# Fitting a nanobody to an ArsR-type helix-turn-helix protein

The target was an HTH ArsR-type domain-containing protein from Actinomycetes. Its site combined helical surfaces with a short loop rich in valine and proline, offering both nonpolar side chains and exposed backbone.

Target sequence: MTLTRAERIELLQAVADPVRWAVLEELADTTKCVCDIRKRVPVPANLLSYHLKVLRDTGLVTATRRGRWIDYALADDARRLMHAALPGGPAEGPA

Starting nanobody (VHH): EVQLQASGGGLVQAGGSLRLSCAASRSLSDLAIVGWYRQAPGKQRELVASIYSTGQTYYPDSVKGRFAISRDNAENTVYLQMNSLKPEDTAVYYCNTITNRGRVFWGQGTQVTVSS

Co-folded model of the target and the binder:
Amino acid sequence: MTLTRAERIELLQAVADPVRWAVLEELADTTKCVCDIRKRVPVPANLLSYHLKVLRDTGLVTATRRGRWIDYALADDARRLMHAALPGGPAEGPA
Amino acid sequence: EVQLQASGGGLVQAGGSLRLSCAASRSLSDLAIVGWYRQAPGKQRELVASIYSTGQTYYPDSVKGRFAISRDNAENTVYLQMNSLKPEDTAVYYCNTITNRGRVFWGQGTQVTVSS
């Protein structure tokens, strides 16, 4: 339940990139595949996939296969995770 | 807020060249990446070049070797040099940016028409 200091830092690092920030805004209210995200985010597909992996690995986005396509969305608790990552958030386990 | 002004489009014969300009209302150092897209009638918009604030560039295979993106910090302008133009390069060209704050802004389009 409570994020460790390391997990909080990883979350903050994941959102602190201008490209990843723009990707999170593209997914704020809608599910998109890589091709749809790239309509507004001017990066090559392999670089976008790298950024999406960073966001997925920290729990901020989810990926769902739809045939040969992968659809990305904000995770249901992405906002809770981002709030919990802020300095002064919930205490870590016993120190 | 960033305003982008795209210009330089026109009619050119196949094999010819054009240079598009994307002038920014603020310093290019505030822009993390600038991209050029194109959209032909009935087609989806596609990225044809991008340049990072570091100077790193990207091109899809369809234009690699023919298009070159560059930046001029003194003029706050990003250029797209298009050489060896083909009729299939005919499209409306748009520039956009992601700022250092993760905001996306678009310029208006400029028409490029390549006749055979």

All structures and binding effects were computed with a model rather than measured. Each step applied one or more swaps to the baseline, the best design up to that point. Residues are numbered sequentially along each chain, not by an antibody scheme.

## The CDRs against the target's helix and loop

Step 1, Gly102Leu in CDR3, was predicted to diminish binding sharply. The glycine had only grazed target Pro18, Trp21, Ala22 and Glu25, and the variant could not be placed reliably. There was probably too little room beside this helix for leucine.

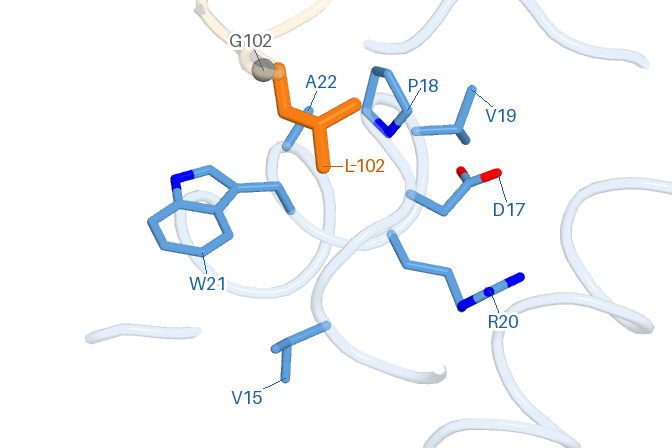
Gly102Leu near target Pro18, Trp21 and Ala22, with the old side chain gray, the new one orange and target residues blue. Throughout, dashed lines are the polar contacts of just the one model drawn; a bond that most other predictions lack is treated as absent in the text.

In step 2, Ala32Phe + Tyr58Ile + Ile98Lys, one swap in each CDR, was computed to be highly unfavorable. Binder Ala32 had rested on target Pro18, Tyr58 on Pro44, and Ile98 on a nonpolar patch of Pro18, Val19, Ala22, Val41 and Pro42. No trustworthy complex emerged. Burying lysine's charge was a plausible cause, though the swaps were not tested separately.

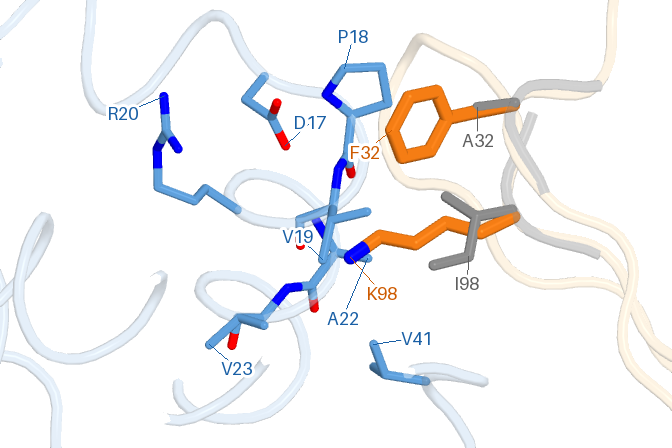
Ile98Lys and Ala32Phe beside target Pro18, Val19, Ala22 and Val41.

Step 3, Ser50Ile + Tyr52Asp + Ile98Leu, was predicted to be neutral and was not kept. In CDR2, Ile50 traded serine's hydrogen bond to the target's Pro42 backbone for wider packing along Pro42, Val43 and Pro44, while Asp52 gave up tyrosine's contacts with target Val43 and Leu47. Binder Leu98 no longer reached target Ala22 or Val41, and some framework contacts disappeared. The added packing may have offset these losses.

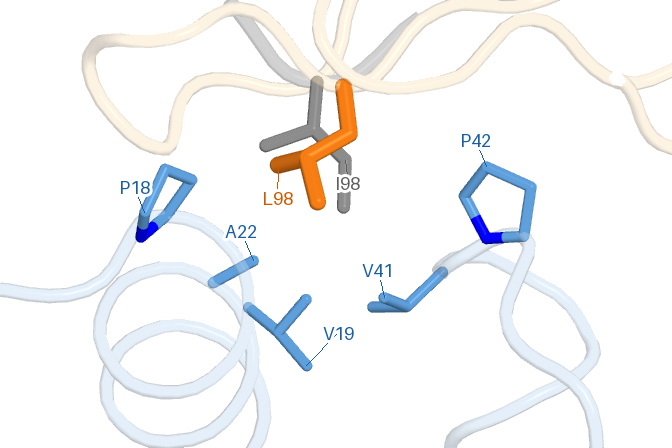
Ile98Leu among target Pro18, Val19, Ala22, Val41 and Pro42.

Gly102Val, in step 4, was far inferior by the score. Glycine's light touch on the helix gave way to an uncertain binding mode, as with leucine. This part of CDR3 seemingly needed glycine's small size or its backbone flexibility.

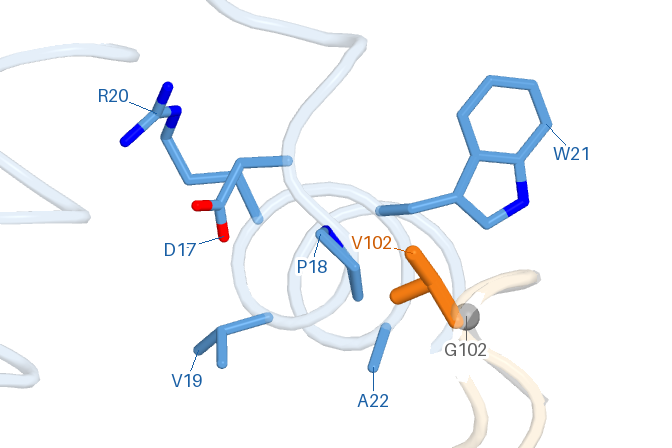
Gly102Val overlaid on the baseline pose near target Pro18, Trp21 and Ala22.

## Around target Arg40 and Pro42

Step 5 combined Asn96Ala + Ile98Val + Asn100Trp in CDR3 and was predicted to be strongly deleterious. Binder Asn96 had hydrogen-bonded to the target's Arg40 backbone and leaned on Pro42, Ile98 had covered the nonpolar patch, and Asn100 had brushed target Pro18. With no dependable structure, the missing amide, shorter side chain and added bulk all remained possible causes.

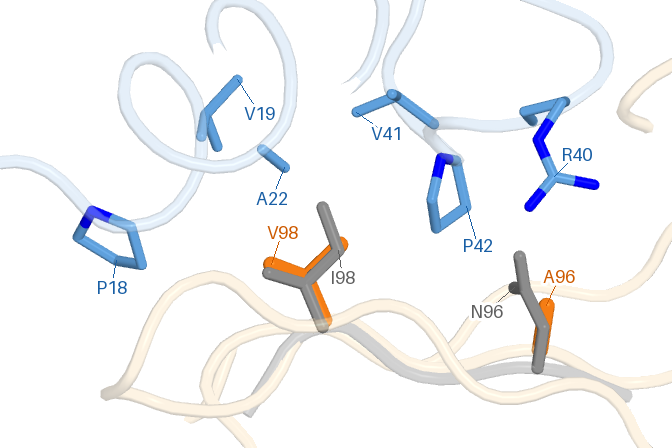
Ile98Val and Asn96Ala with target Pro18, Ala22, Arg40 and Pro42.

Step 6, Asn96Tyr alone, was computed to be unfavorable, and its placement was uncertain. A long aromatic side chain probably could not reproduce the short amide's bond to the target's Arg40 backbone.

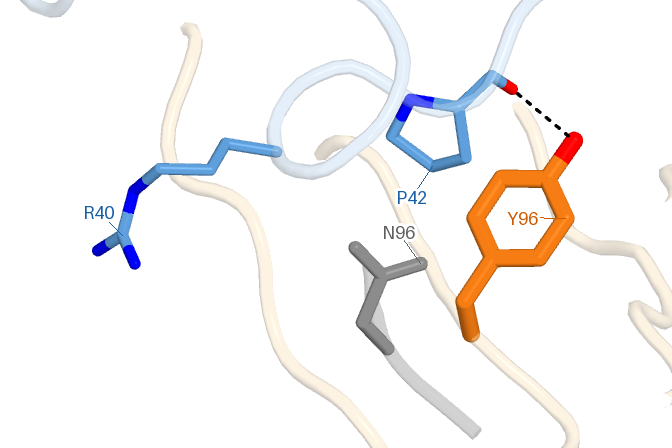
Asn96Tyr next to target Arg40 and Pro42.

Step 7, Val104Leu in CDR3, was predicted to boost binding and became the baseline. Both side chains lay against target Arg40, but framework Tyr37 now also packed against that arginine and hydrogen-bonded to its backbone. Arginine has a hydrocarbon stem below its charged tip, which leucine's longer reach may have fitted better.

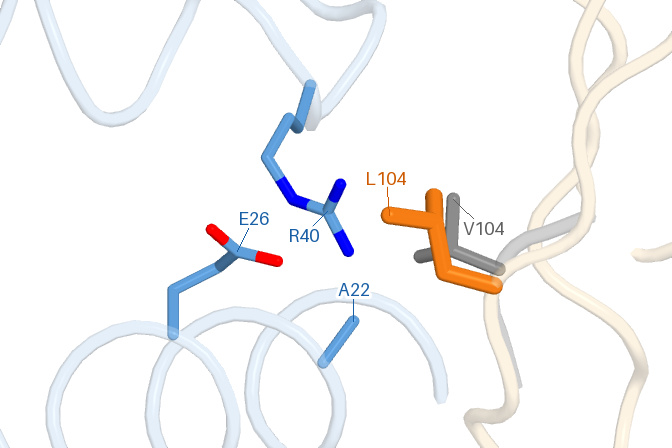
Val104Leu with target Ala22, Glu26 and Arg40.

Arg101Leu, the CDR3 swap in step 8, left predicted binding about the same and was set aside. Either side chain merely skimmed target Trp21, suggesting that charge mattered little at this edge.

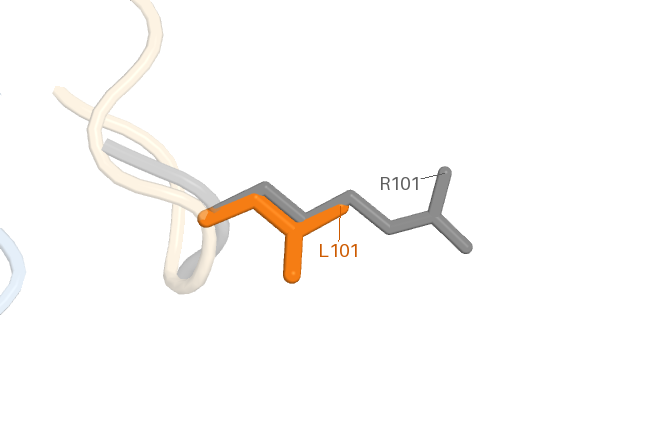
Arg101Leu, with no target residue close enough to be drawn.

In step 9, Ser50Arg in CDR2 was computed to be very unfavorable. Serine had sat against target Pro42 and bonded to its backbone, whereas the arginine variant found no convincing fit. Since isoleucine had been tolerated within step 3, arginine's length or charge seemed a likelier problem than the lost bond alone.

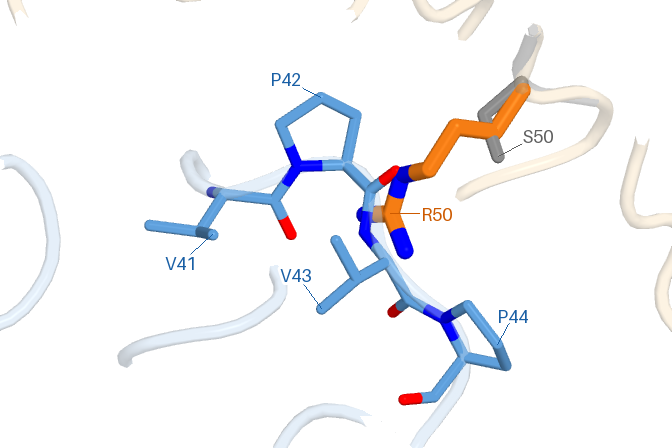
Ser50Arg overlaid on the baseline pose beside target Val41, Pro42, Val43 and Pro44.

Step 10, Leu104Gln, was predicted to diminish binding greatly. Glutamine still lay against target Arg40 and added hydrogen bonds to its side chain and backbone, while binder Tyr37 lost its bond to that backbone. A polar group must shed water to enter an interface, and the new bonds may not have repaid that cost.

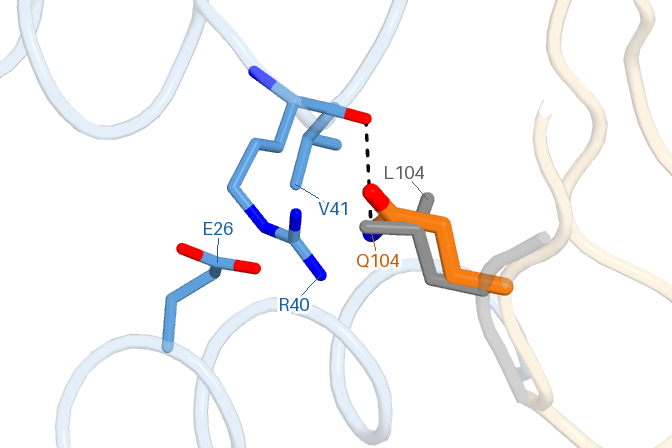
Leu104Gln near target Glu26, Arg40 and Val41.

Ile33Val in CDR1, step 11, was superior by the score and was carried forward. Valine kept isoleucine's contact with target Pro42, and binder Tyr52 regained a contact with target Val43 seen in the starting design. Removing one carbon perhaps let the loop settle more comfortably.

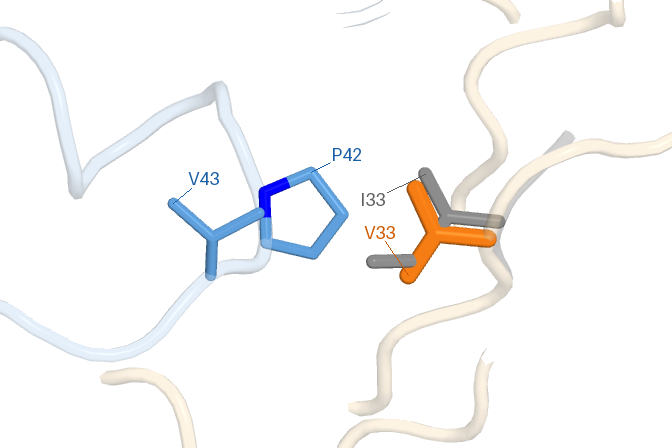
Ile33Val beside target Pro42 and Val43.

Step 12 introduced Asn96Trp, which was predicted to be severely deleterious. The variant had no reliable placement. Tryptophan's double ring was probably too large for the space asparagine had occupied by target Arg40 and Pro42.

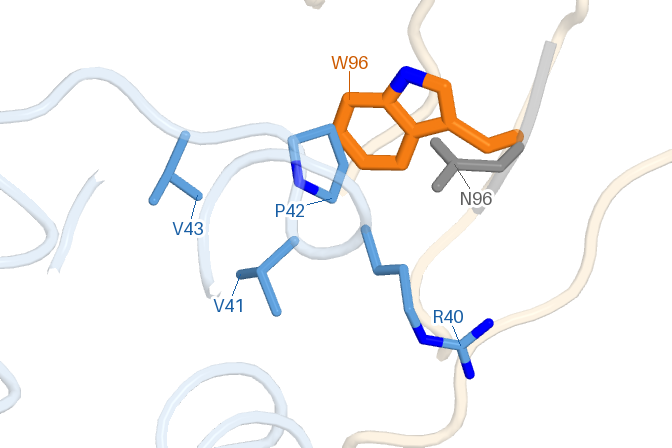
Asn96Trp overlaid on the baseline pose near target Arg40, Val41, Pro42 and Val43.

Step 13 repeated Asn96Tyr, now alongside Val33 and Leu104, and was far inferior by the score. The complex was again uncertain, so those two swaps had apparently not made room for a ring in place of the amide.

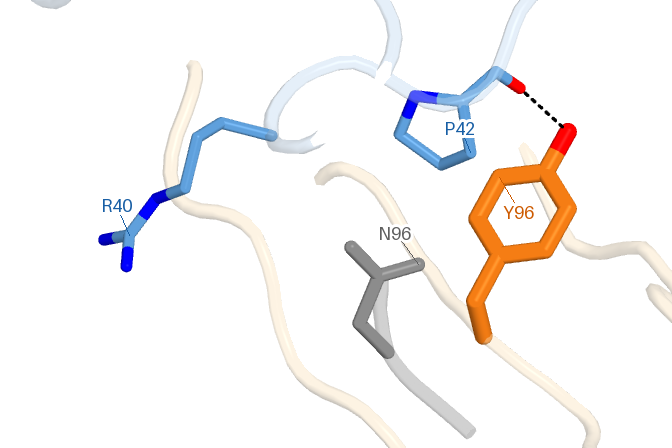
Asn96Tyr with target Arg40 and Pro42.

## The rim at target Trp21 and the length of the loop

In step 14, Arg101Leu on the current baseline was predicted to be neutral and was not retained. As before, leucine and arginine made only glancing contact with target Trp21.

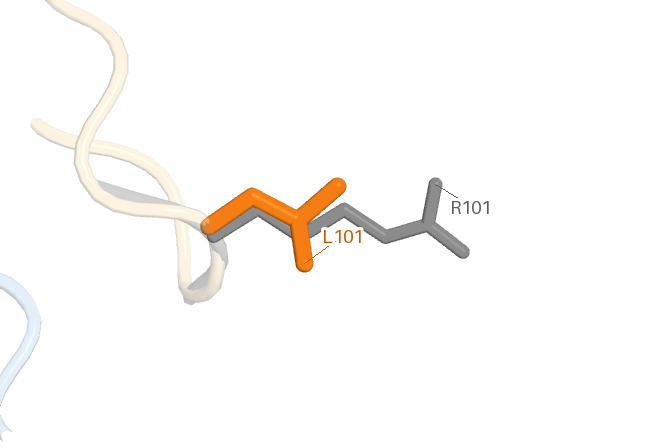
Arg101Leu, without any target residue near enough to appear.

Step 15, Tyr52Phe + Gln56Ser + Arg101Leu, was predicted to be beneficial, and all three swaps entered the baseline. Binder Phe52 kept tyrosine's contacts with target Val43 and Leu47 and added Pro44, although binder Ser50 stopped packing against Pro42. Neither residue at CDR2 position 56 engaged the target consistently, and Leu101 stayed peripheral. A ring without a hydroxyl may have suited this nonpolar surface, but Tyr52Phe was never tested alone.

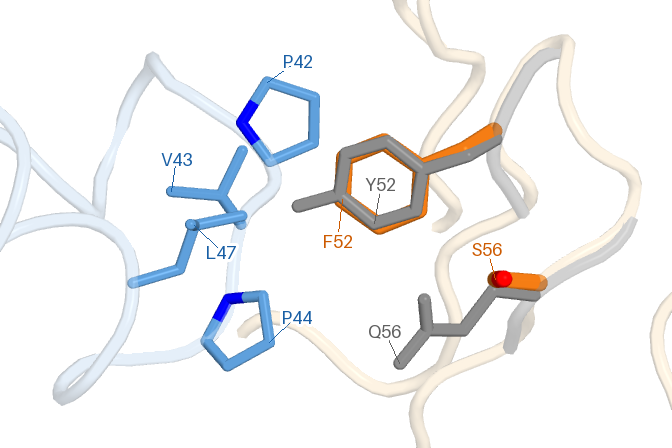
Tyr52Phe and Gln56Ser with target Pro42, Val43, Pro44 and Leu47.

Step 16, Asn96Ala, was computed to be unfavorable. Alanine lost the bond to the target's Arg40 backbone and scarcely reached Pro42. Elsewhere, binder Val33 left target Pro42, Tyr58 lost a hydrogen bond to target Arg38, and Ile98 exchanged target Val41 for Val19. The asparagine thus appeared to help hold the loop in position.

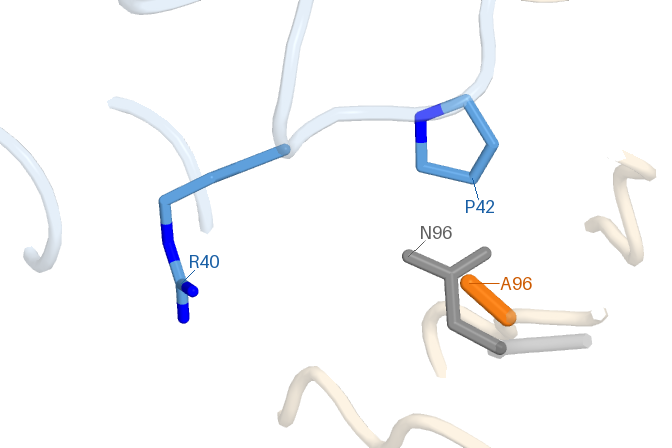
Asn96Ala beside target Arg40 and Pro42.

## The whole interface

The best design came from step 15 and carried Ile33Val + Tyr52Phe + Gln56Ser + Arg101Leu + Val104Leu. It was far superior to the start by the score, and its interface was modelled with confidence.

Final sequence: EVQLQASGGGLVQAGGSLRLSCAASRSLSDLAVVGWYRQAPGKQRELVASIFSTGSTYYPDSVKGRFAISRDNAENTVYLQMNSLKPEDTAVYYCNTITNLGRLFWGQGTQVTVSS

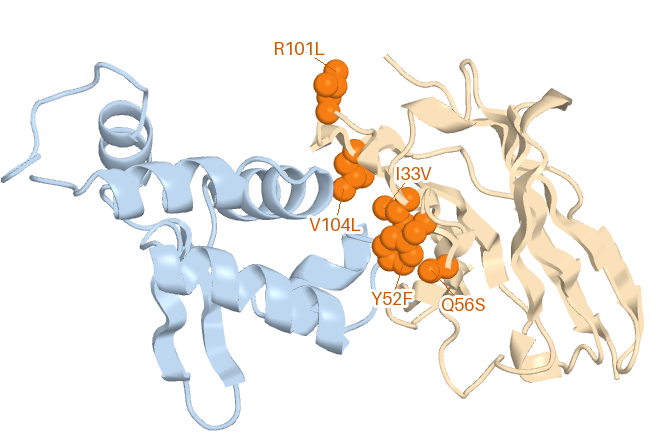
The final complex, with the target pale blue, the binder pale orange and side chains that differ from the start as orange spheres.

The predictions favored a binder that hydrogen-bonded to the target's backbone from Arg38 to Pro42. Binder Tyr37 bonded to Arg38 and Val41, Arg45 to Lys39, Asn96 to Arg40, and Ser50 to Pro42. At binder position 96, asparagine outperformed both smaller and larger replacements.

Around those bonds, the predictions favored well-sized nonpolar side chains: binder Val33 on target Pro42, Ile98 on the patch spanning Pro18 and Val41, Leu104 with framework Trp106 on Arg40, and probably Phe52 over Val43, Pro44 and Leu47. Binder position 101 accepted either arginine or leucine. The changes to avoid were branched side chains in place of Gly102, aromatic rings or alanine at 96, arginine at 50, and glutamine at 104, despite its extra hydrogen bonds.